Fitting a minibinder to a bacterial helix-turn-helix regulator

The site on this bacterial helix-turn-helix transcriptional regulator posed a problem of mixed chemistry. Its leucines and tyrosines lay among acidic side chains, so a binder had to cover greasy surface while accommodating the charges beside it. All structures and binding outcomes here were predicted, not measured.

Target sequence: MARINAKALHEQAMRDDPEYRREYEALEEEYNLVEAMLDARQQAGLTQAQVAERMGVKQPVVAKMEGGKSNVSLDTLKRYAKATGTKIKVEFTRV

Starting binder, 88 residues: HLSEAMIEILIKPALLFQKKIIKEVLKRFREGKLTFEEGRKAFLDAVDEYNEELMKIIGKPEVAKLLERKKKEGLKALEKEMEKIRNQ

The two are predicted to dock like this:
């Protein structure tokens, strides 16, 4: 049988490859955060520059936040939420 | 509408996984356990299977489009390496 079992290879990589595991585990959380930020800004009808102005930062700061893998503090997220007219709600879910 | 930078970050696990699939196909091909066409099919099937699961998490058309492009690029890289082995 010539088939490669993708699920088995994934599970082996999760056990044996720290770089793969790190990138895979970060995927869902990074995506959800960035999408929530983009959605908040878009529903407010604002550009990145306009959000930056409201936050008192330069536009590249907002671009970096929305680009993912940024080390964003809770205080910075709260200011982004205020600038976009939203509030942050956090849940921890069991795995 | 995701930025290009975010899309590239989101597909990183898929790119790492493609390299693992290529390594496994090349190993079997070098050992004489796969024909050239079986190697192509094994790669495409494994990548499709993986990307389908990944899309359950992400679910965005622009991510799916980039994953398909990277699959095609990965296939070309695999074919080049198998041809080198076949010509040794």
């Amino acid at each position: 049988m010539a088939r490669i079992n993708a699920k088995a290879l994934h599970e082996q990589a999760m056990r044996d490859d720290p770089e793969y595991r790190r990138e895979y585990e970060a995927l869902e959380e990074e995506y959800n955060l960035v999408e929530a930020m983009l959605d908040a800004r878009q529903q407010a009808g604002l550009t990145q520059a306009q959000v930056a102005e409201r936050m008192g930062v330069k536009q590249p700061v907002v671009a970096k936040m929305e680009g993912g893998k940024s080390n964003v503090s809770l205080d910075t997220l709260k200011r982004y939420a205020k600038a976009t007219g939203t509030k942050i709600k956090v849940e921890f879910t069991r795995v | 509408h995701l930025s290009e930078a975010m899309i590239e970050i989101l597909i990183k696990p898929a790119l790492l996984f493609q390299k693992k699939i290529i390594k496994e196909v090349l190993k079997r091909f070098r050992e004489g356990k796969l024909t050239f066409e079986e190697g192509r099919k094994a790669f495409l099937d494994a990548v499709d299977e993986y990307n389908e699961e990944l899309m359950k998490i992400i679910g965005k058309p622009e991510v799916a489009k980039l994953l398909e492009r990277k699959k095609k690029e990965g296939l070309k890289a695999l074919e080049k390496e198998m041809e080198k082995i076949r010509n040794q």

The binder laid its first helix along the site, with its second helix alongside. Each candidate was made from the best design so far, the working design, and compared with it.

The first candidate was Glu49Ala. In the binder's second helix, Glu49 formed a salt bridge with target Arg3 and packed against target Ala6. The predicted effect on binding was nil. Alanine lost the bridge and only grazed Ala6, suggesting that the ion pair contributed little.

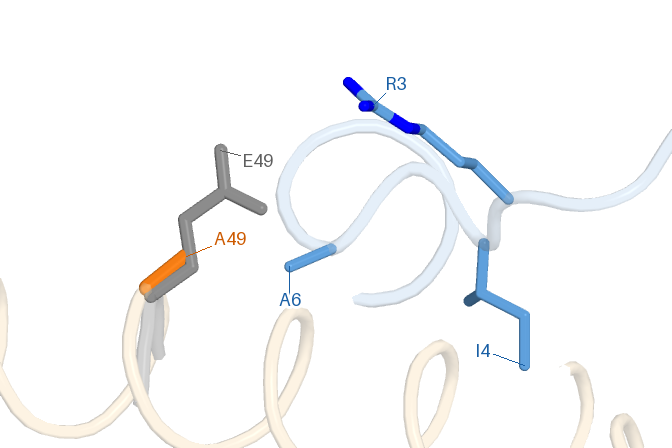
Glu49Ala near target Arg3, Ile4 and Ala6, with the old side chain gray, the new one orange and target residues blue. Throughout, dashed lines are the polar contacts of just the one model drawn; only those that persist from model to model count as bonds in the text.

Ile9Glu replaced a first-helix residue lying against target Gly68 and Lys69. If tested, it should come out ahead, and it became the working design. Glutamate still touched Lys69, whose positive charge may have suited it, but also sat near the target's like-charged Glu23 and Glu30. The contacts did not readily explain the gain.

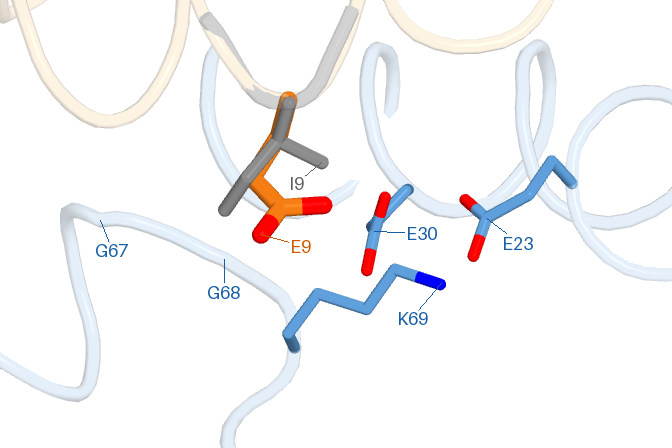
Ile9Glu with target Glu23, Glu30 and Lys69.

Met6Glu altered a first-helix residue packed against target Glu30, Tyr31, Val34 and Gly67. It was predicted to be neutral for binding and was not kept. A new salt bridge to target Lys64 may have offset the lost packing.

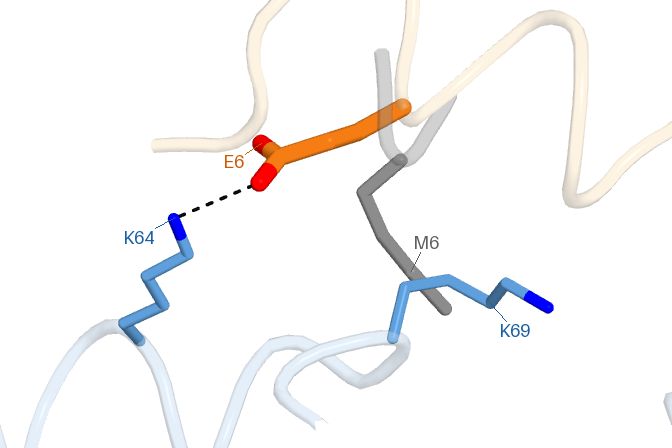
Met6Glu with target Lys64 and Lys69, the old binder laid onto the new pose.

Arg28Lys changed the first-helix side chain that hydrogen-bonded to the backbone of target Arg3. It was computed to be affinity-neutral. Lysine rested on target Ile4 instead, so the hydrogen bond seemed dispensable.

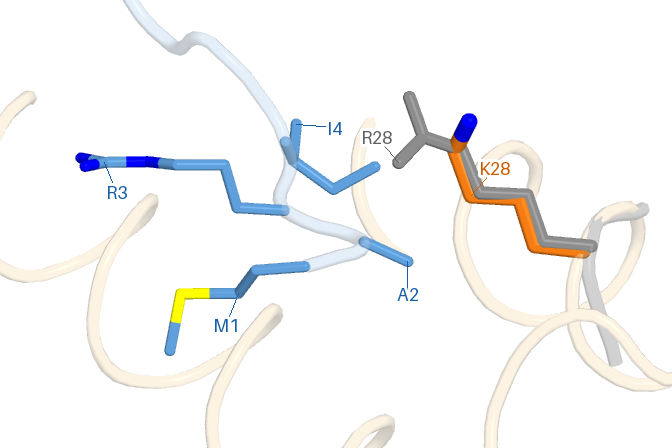
Arg28Lys beside target Ala2, Arg3 and Ile4.

Phe17Leu+Arg28Tyr changed that arginine along with a first-helix ring lying against target Ala6, Leu9, His10 and Tyr20. No net effect on binding was predicted. Leucine retained only Leu9 and Tyr20, while the new tyrosine covered target Ala2 and Ile4. Either both changes were mild or they cancelled.

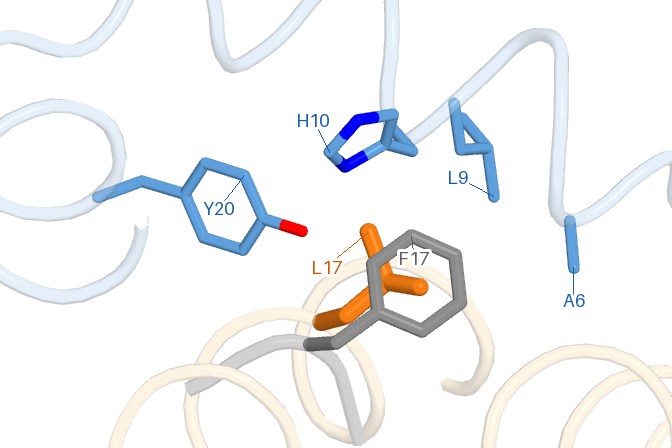
Phe17Leu with target Ala6, Leu9, His10 and Tyr20.

Met6Glu+Lys20Arg paired the earlier methionine change with one at first-helix Lys20, which packed on target Leu9, Ala13 and Tyr20 and formed a salt bridge with target Asp17. The pair was expected to fall behind the working design. Arginine bridged target Asp16 and Asp17 but left Leu9 and Tyr20, and binder Glu6 only brushed target Lys64 and Lys69. Since Met6Glu alone had been tolerated, arginine was the likelier cause, at least in this combination.

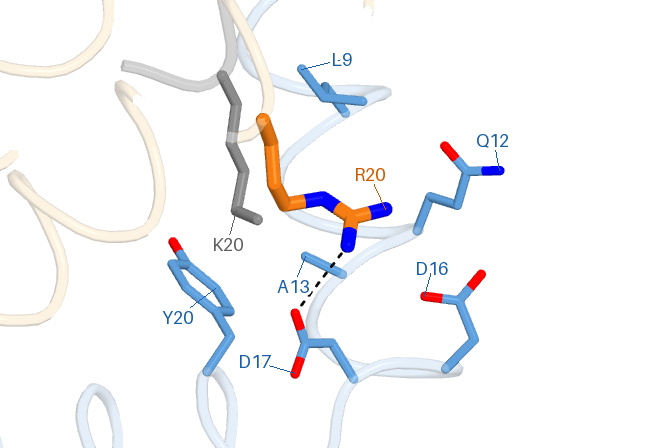
Lys20Arg with target Leu9, Ala13, Asp16, Asp17 and Tyr20.

Ile21Ala shortened a first-helix residue that hardly reached target Ile4 and Leu9. In this binder it was predicted to be neutral. Alanine was similarly peripheral, although binder Phe17 lost touch with target His10 and Tyr20.

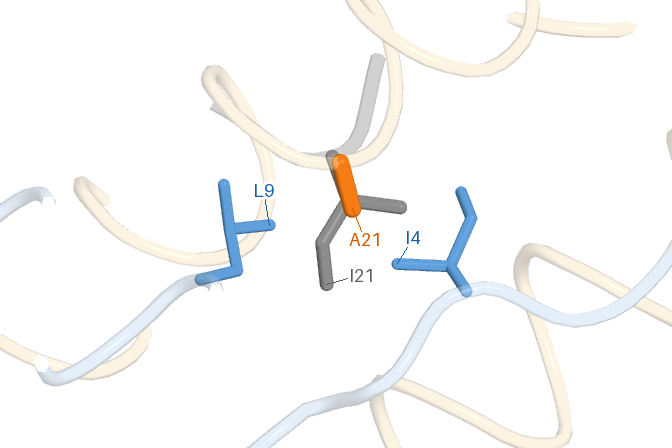
Ile21Ala near target Ile4 and Leu9.

Ile21Gly removed the same marginal side chain altogether. Modelled affinity stayed about the same. The contacts matched those with alanine, and even glycine's tendency to loosen a helix carried no evident cost.

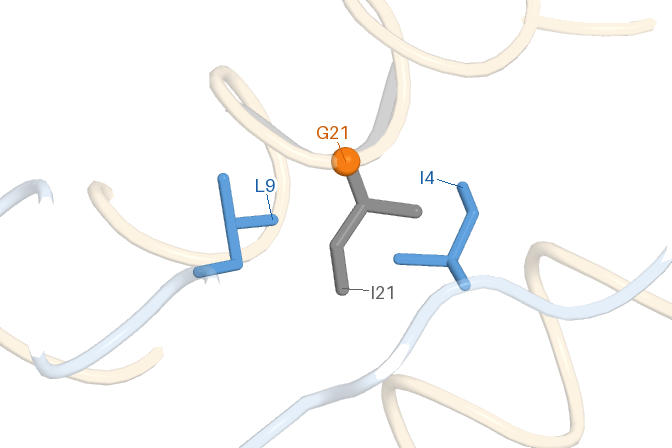
Ile21Gly near target Ile4 and Leu9.

Glu49Ile returned to the second helix, where the working design's glutamate now merely packed on target Ala6. Its predicted effect was negligible. Isoleucine kept that contact, again suggesting no need for an acid here.

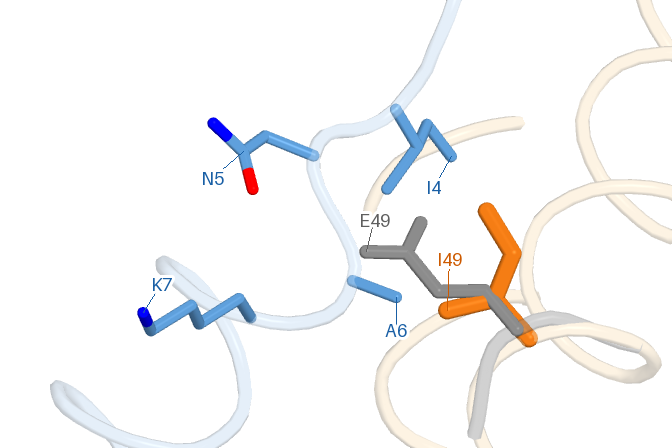
Glu49Ile with target Ile4, Asn5, Ala6 and Lys7.

Ala5His enlarged a residue early in the first helix that just grazed target Gly67. It was expected to finish level with the working design. Histidine settled against Gly67, but a glycine probably offered little surface to bury.

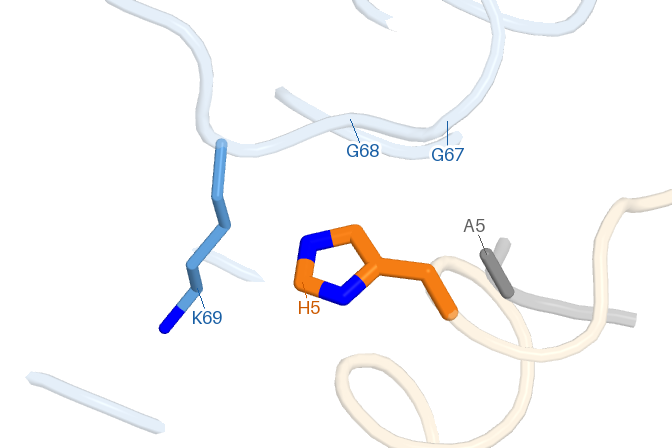
Ala5His beside target Gly67, Gly68 and Lys69.

Glu9Trp+Leu16Tyr put aromatic rings in place of the glutamate beside target Lys69 and a first-helix leucine packed on target Glu19, Tyr20 and Glu23. The combination was predicted to harm binding. Tryptophan lay against target Glu30 and Lys69, while tyrosine left Glu23 and hydrogen-bonded to target Asp17. Bulky rings may have fitted poorly among these charges, though neither could be blamed alone.

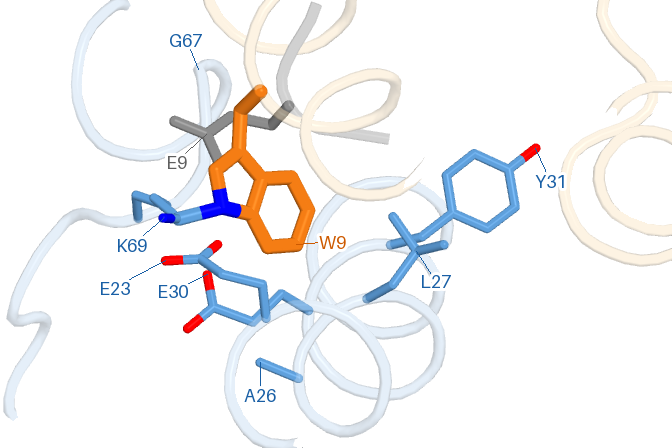
Glu9Trp with target Glu23, Leu27, Glu30, Tyr31 and Lys69.

Pro13Lys+Ala42Leu changed a first-helix proline touching target Glu23 and Tyr24, and a second-helix alanine touching target Ile4. The pair was computed to be strongly affinity-enhancing and became the working design. The binder shifted: its Lys13 stretched along target Tyr24, Leu27 and Glu28, its Leu42 packed on Ile4, and its Glu9 reached target Tyr31. Lysine can donate the backbone hydrogen bond that proline cannot, and it brought a positive charge to an acidic surface. Leucine offered more nonpolar area, however, and this candidate could not divide the credit.

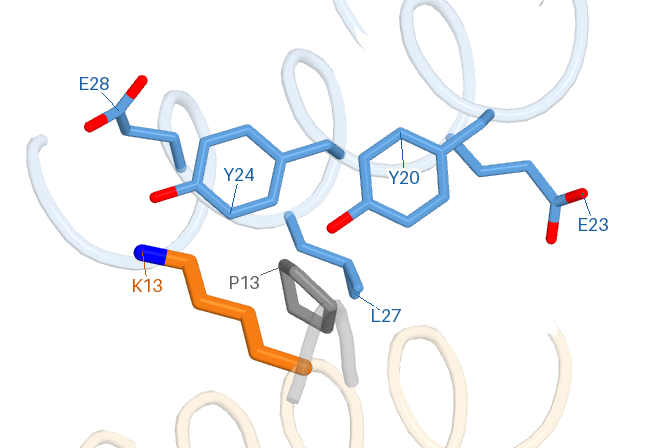
Pro13Lys with target Glu23, Tyr24, Leu27 and Glu28.

Glu9Ile+Lys13Pro restored two starting residues, replacing the glutamate now against target Glu30 and Tyr31 and the lysine along target Tyr24, Leu27 and Glu28. The predicted effect on binding was severely unfavorable. Isoleucine packed on target Tyr31 and Val34, while proline kept only Leu27. Binder Leu42 was still present, so it evidently could not sustain the gain alone.

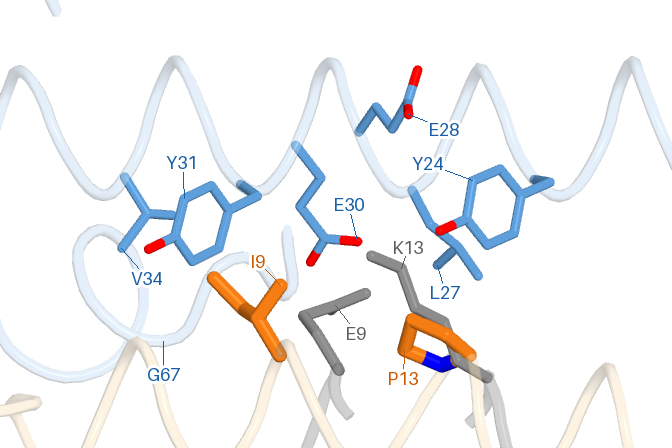
Glu9Ile+Lys13Pro with target Tyr24, Leu27, Glu28, Tyr31 and Val34.

Leu16Ala trimmed the leucine that now sat on target Tyr20, Glu23 and Tyr24. If tested, it should fall far behind the working design. The complex could not be modelled with confidence, so the new contacts were unknown. Most likely the leucine had anchored the helix against the tyrosines, which a methyl group could not do.

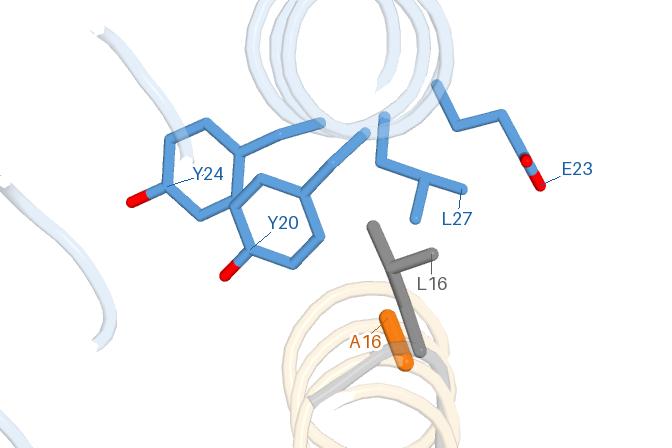
Leu16Ala with target Tyr20, Glu23, Tyr24 and Leu27, the variant laid onto the earlier design's pose.

Leu10Ser made a polar residue of a first-helix leucine packed on target Tyr31. It was predicted to be detrimental to binding. Serine found no stable contact, and binder Lys13 slipped off target Leu27. New polar contacts elsewhere apparently did not repay the lost nonpolar cover.

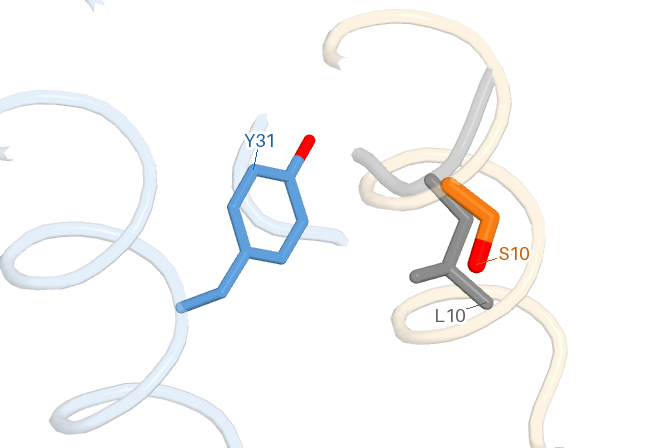
Leu10Ser beside target Tyr31.

Lys20His replaced the lysine that rested on target Ala13 and Tyr20 and paired with target Asp17. The change was computed to be affinity-neutral. Histidine kept the packing and hydrogen-bonded to Asp17. Together with the arginine result, this suggested that fit mattered more here than a full positive charge.

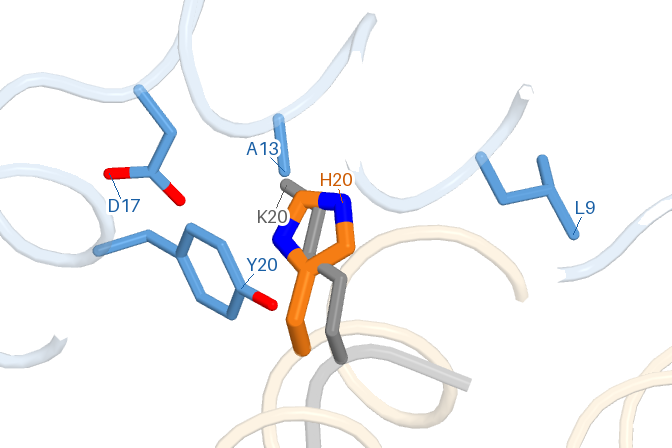
Lys20His with target Leu9, Ala13, Asp17 and Tyr20.

Phe17Trp enlarged the ring against target Ala6, Leu9 and His10. No appreciable effect on binding was predicted. Tryptophan touched the same residues, so this patch seemed to accept extra bulk without rewarding it.

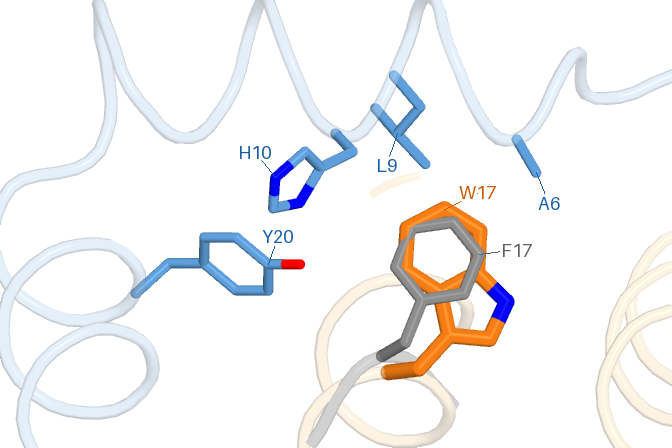
Phe17Trp with target Ala6, Leu9, His10 and Tyr20.

Ala5Leu lengthened the alanine that now packed on target Gly67. It was expected to trail the working design. Leucine reached target Tyr31, Val34, Glu35 and Leu38, but binder Met6 lost Tyr31. Unlike histidine in the earlier pose, it seemed to compete with its neighbor for the same surface.

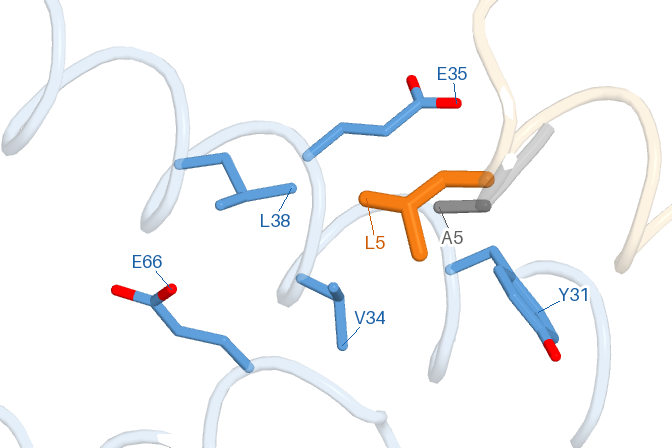
Ala5Leu with target Tyr31, Val34, Glu35 and Leu38, the old binder laid onto the new pose.

Glu9Ile, on its own, replaced the glutamate lying against target Tyr31 and the like-charged Glu30. Applied to this binder, it was predicted to be highly beneficial, and it was kept. Isoleucine packed on target Leu27, Glu30 and Tyr31, and binder Lys13 gained a salt bridge to target Glu28. Glutamate had been preferred when this position faced target Lys69, but the shifted pose presented a greasier patch, where shedding the charge probably relieved repulsion and improved burial. This candidate differed from Glu9Ile+Lys13Pro only at position 13, pinning that earlier loss on proline.

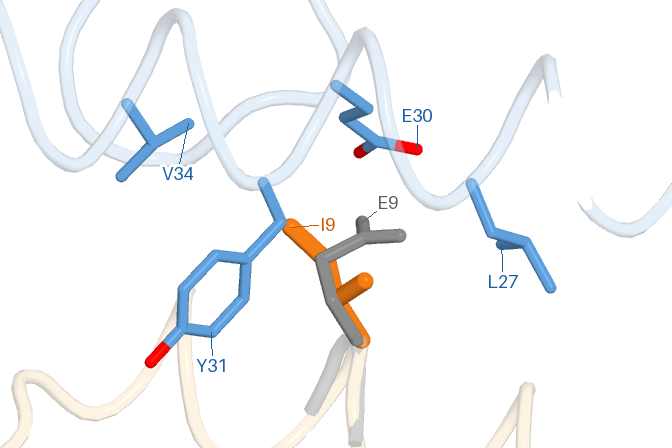
Glu9Ile with target Leu27, Glu30, Tyr31 and Val34.

That design was the best of the run, with a confidently modelled interface and far better predicted binding than the start. With position 9 back to isoleucine, its net changes were Pro13Lys+Ala42Leu.

Final binder: HLSEAMIEILIKKALLFQKKIIKEVLKRFREGKLTFEEGRKLFLDAVDEYNEELMKIIGKPEVAKLLERKKKEGLKALEKEMEKIRNQ

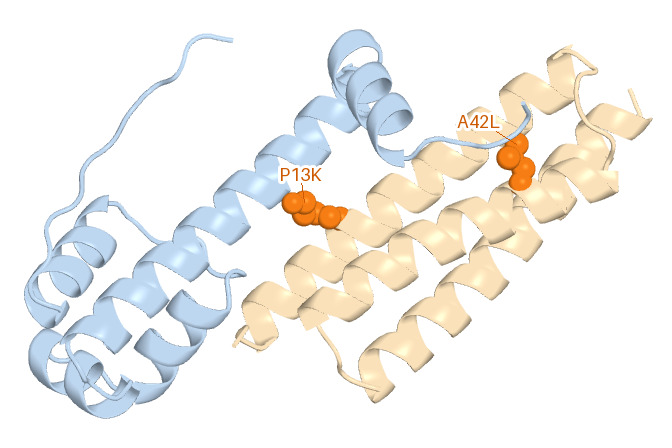
The final complex, with the target pale blue, the binder pale orange and side chains that differ from the start as orange spheres.

For this target, the predictions favored a first helix that covered target Tyr20, Tyr24, Leu27 and Tyr31 with aliphatic side chains: Leu16, Leu10 and, in the final pose, Ile9. They favored lysine at binder position 13, its stem on Tyr24 and Leu27 and its charge at target Glu28. Binder position 17 accepted either large aromatic tried, and position 20 took lysine or histidine facing target Asp17. Binder Leu42 covered target Ile4, though its own contribution was never isolated, while positions 21, 28 and 49 were permissive in the earlier pose.

The predictions argued against proline at binder position 13, small side chains at 10 or 16, leucine at 5, and an acid at 9 once it faced the target's Leu27, Glu30 and Tyr31. Arginine at 20 and large rings at 9 and 16 were also suspect, though tried only in combination.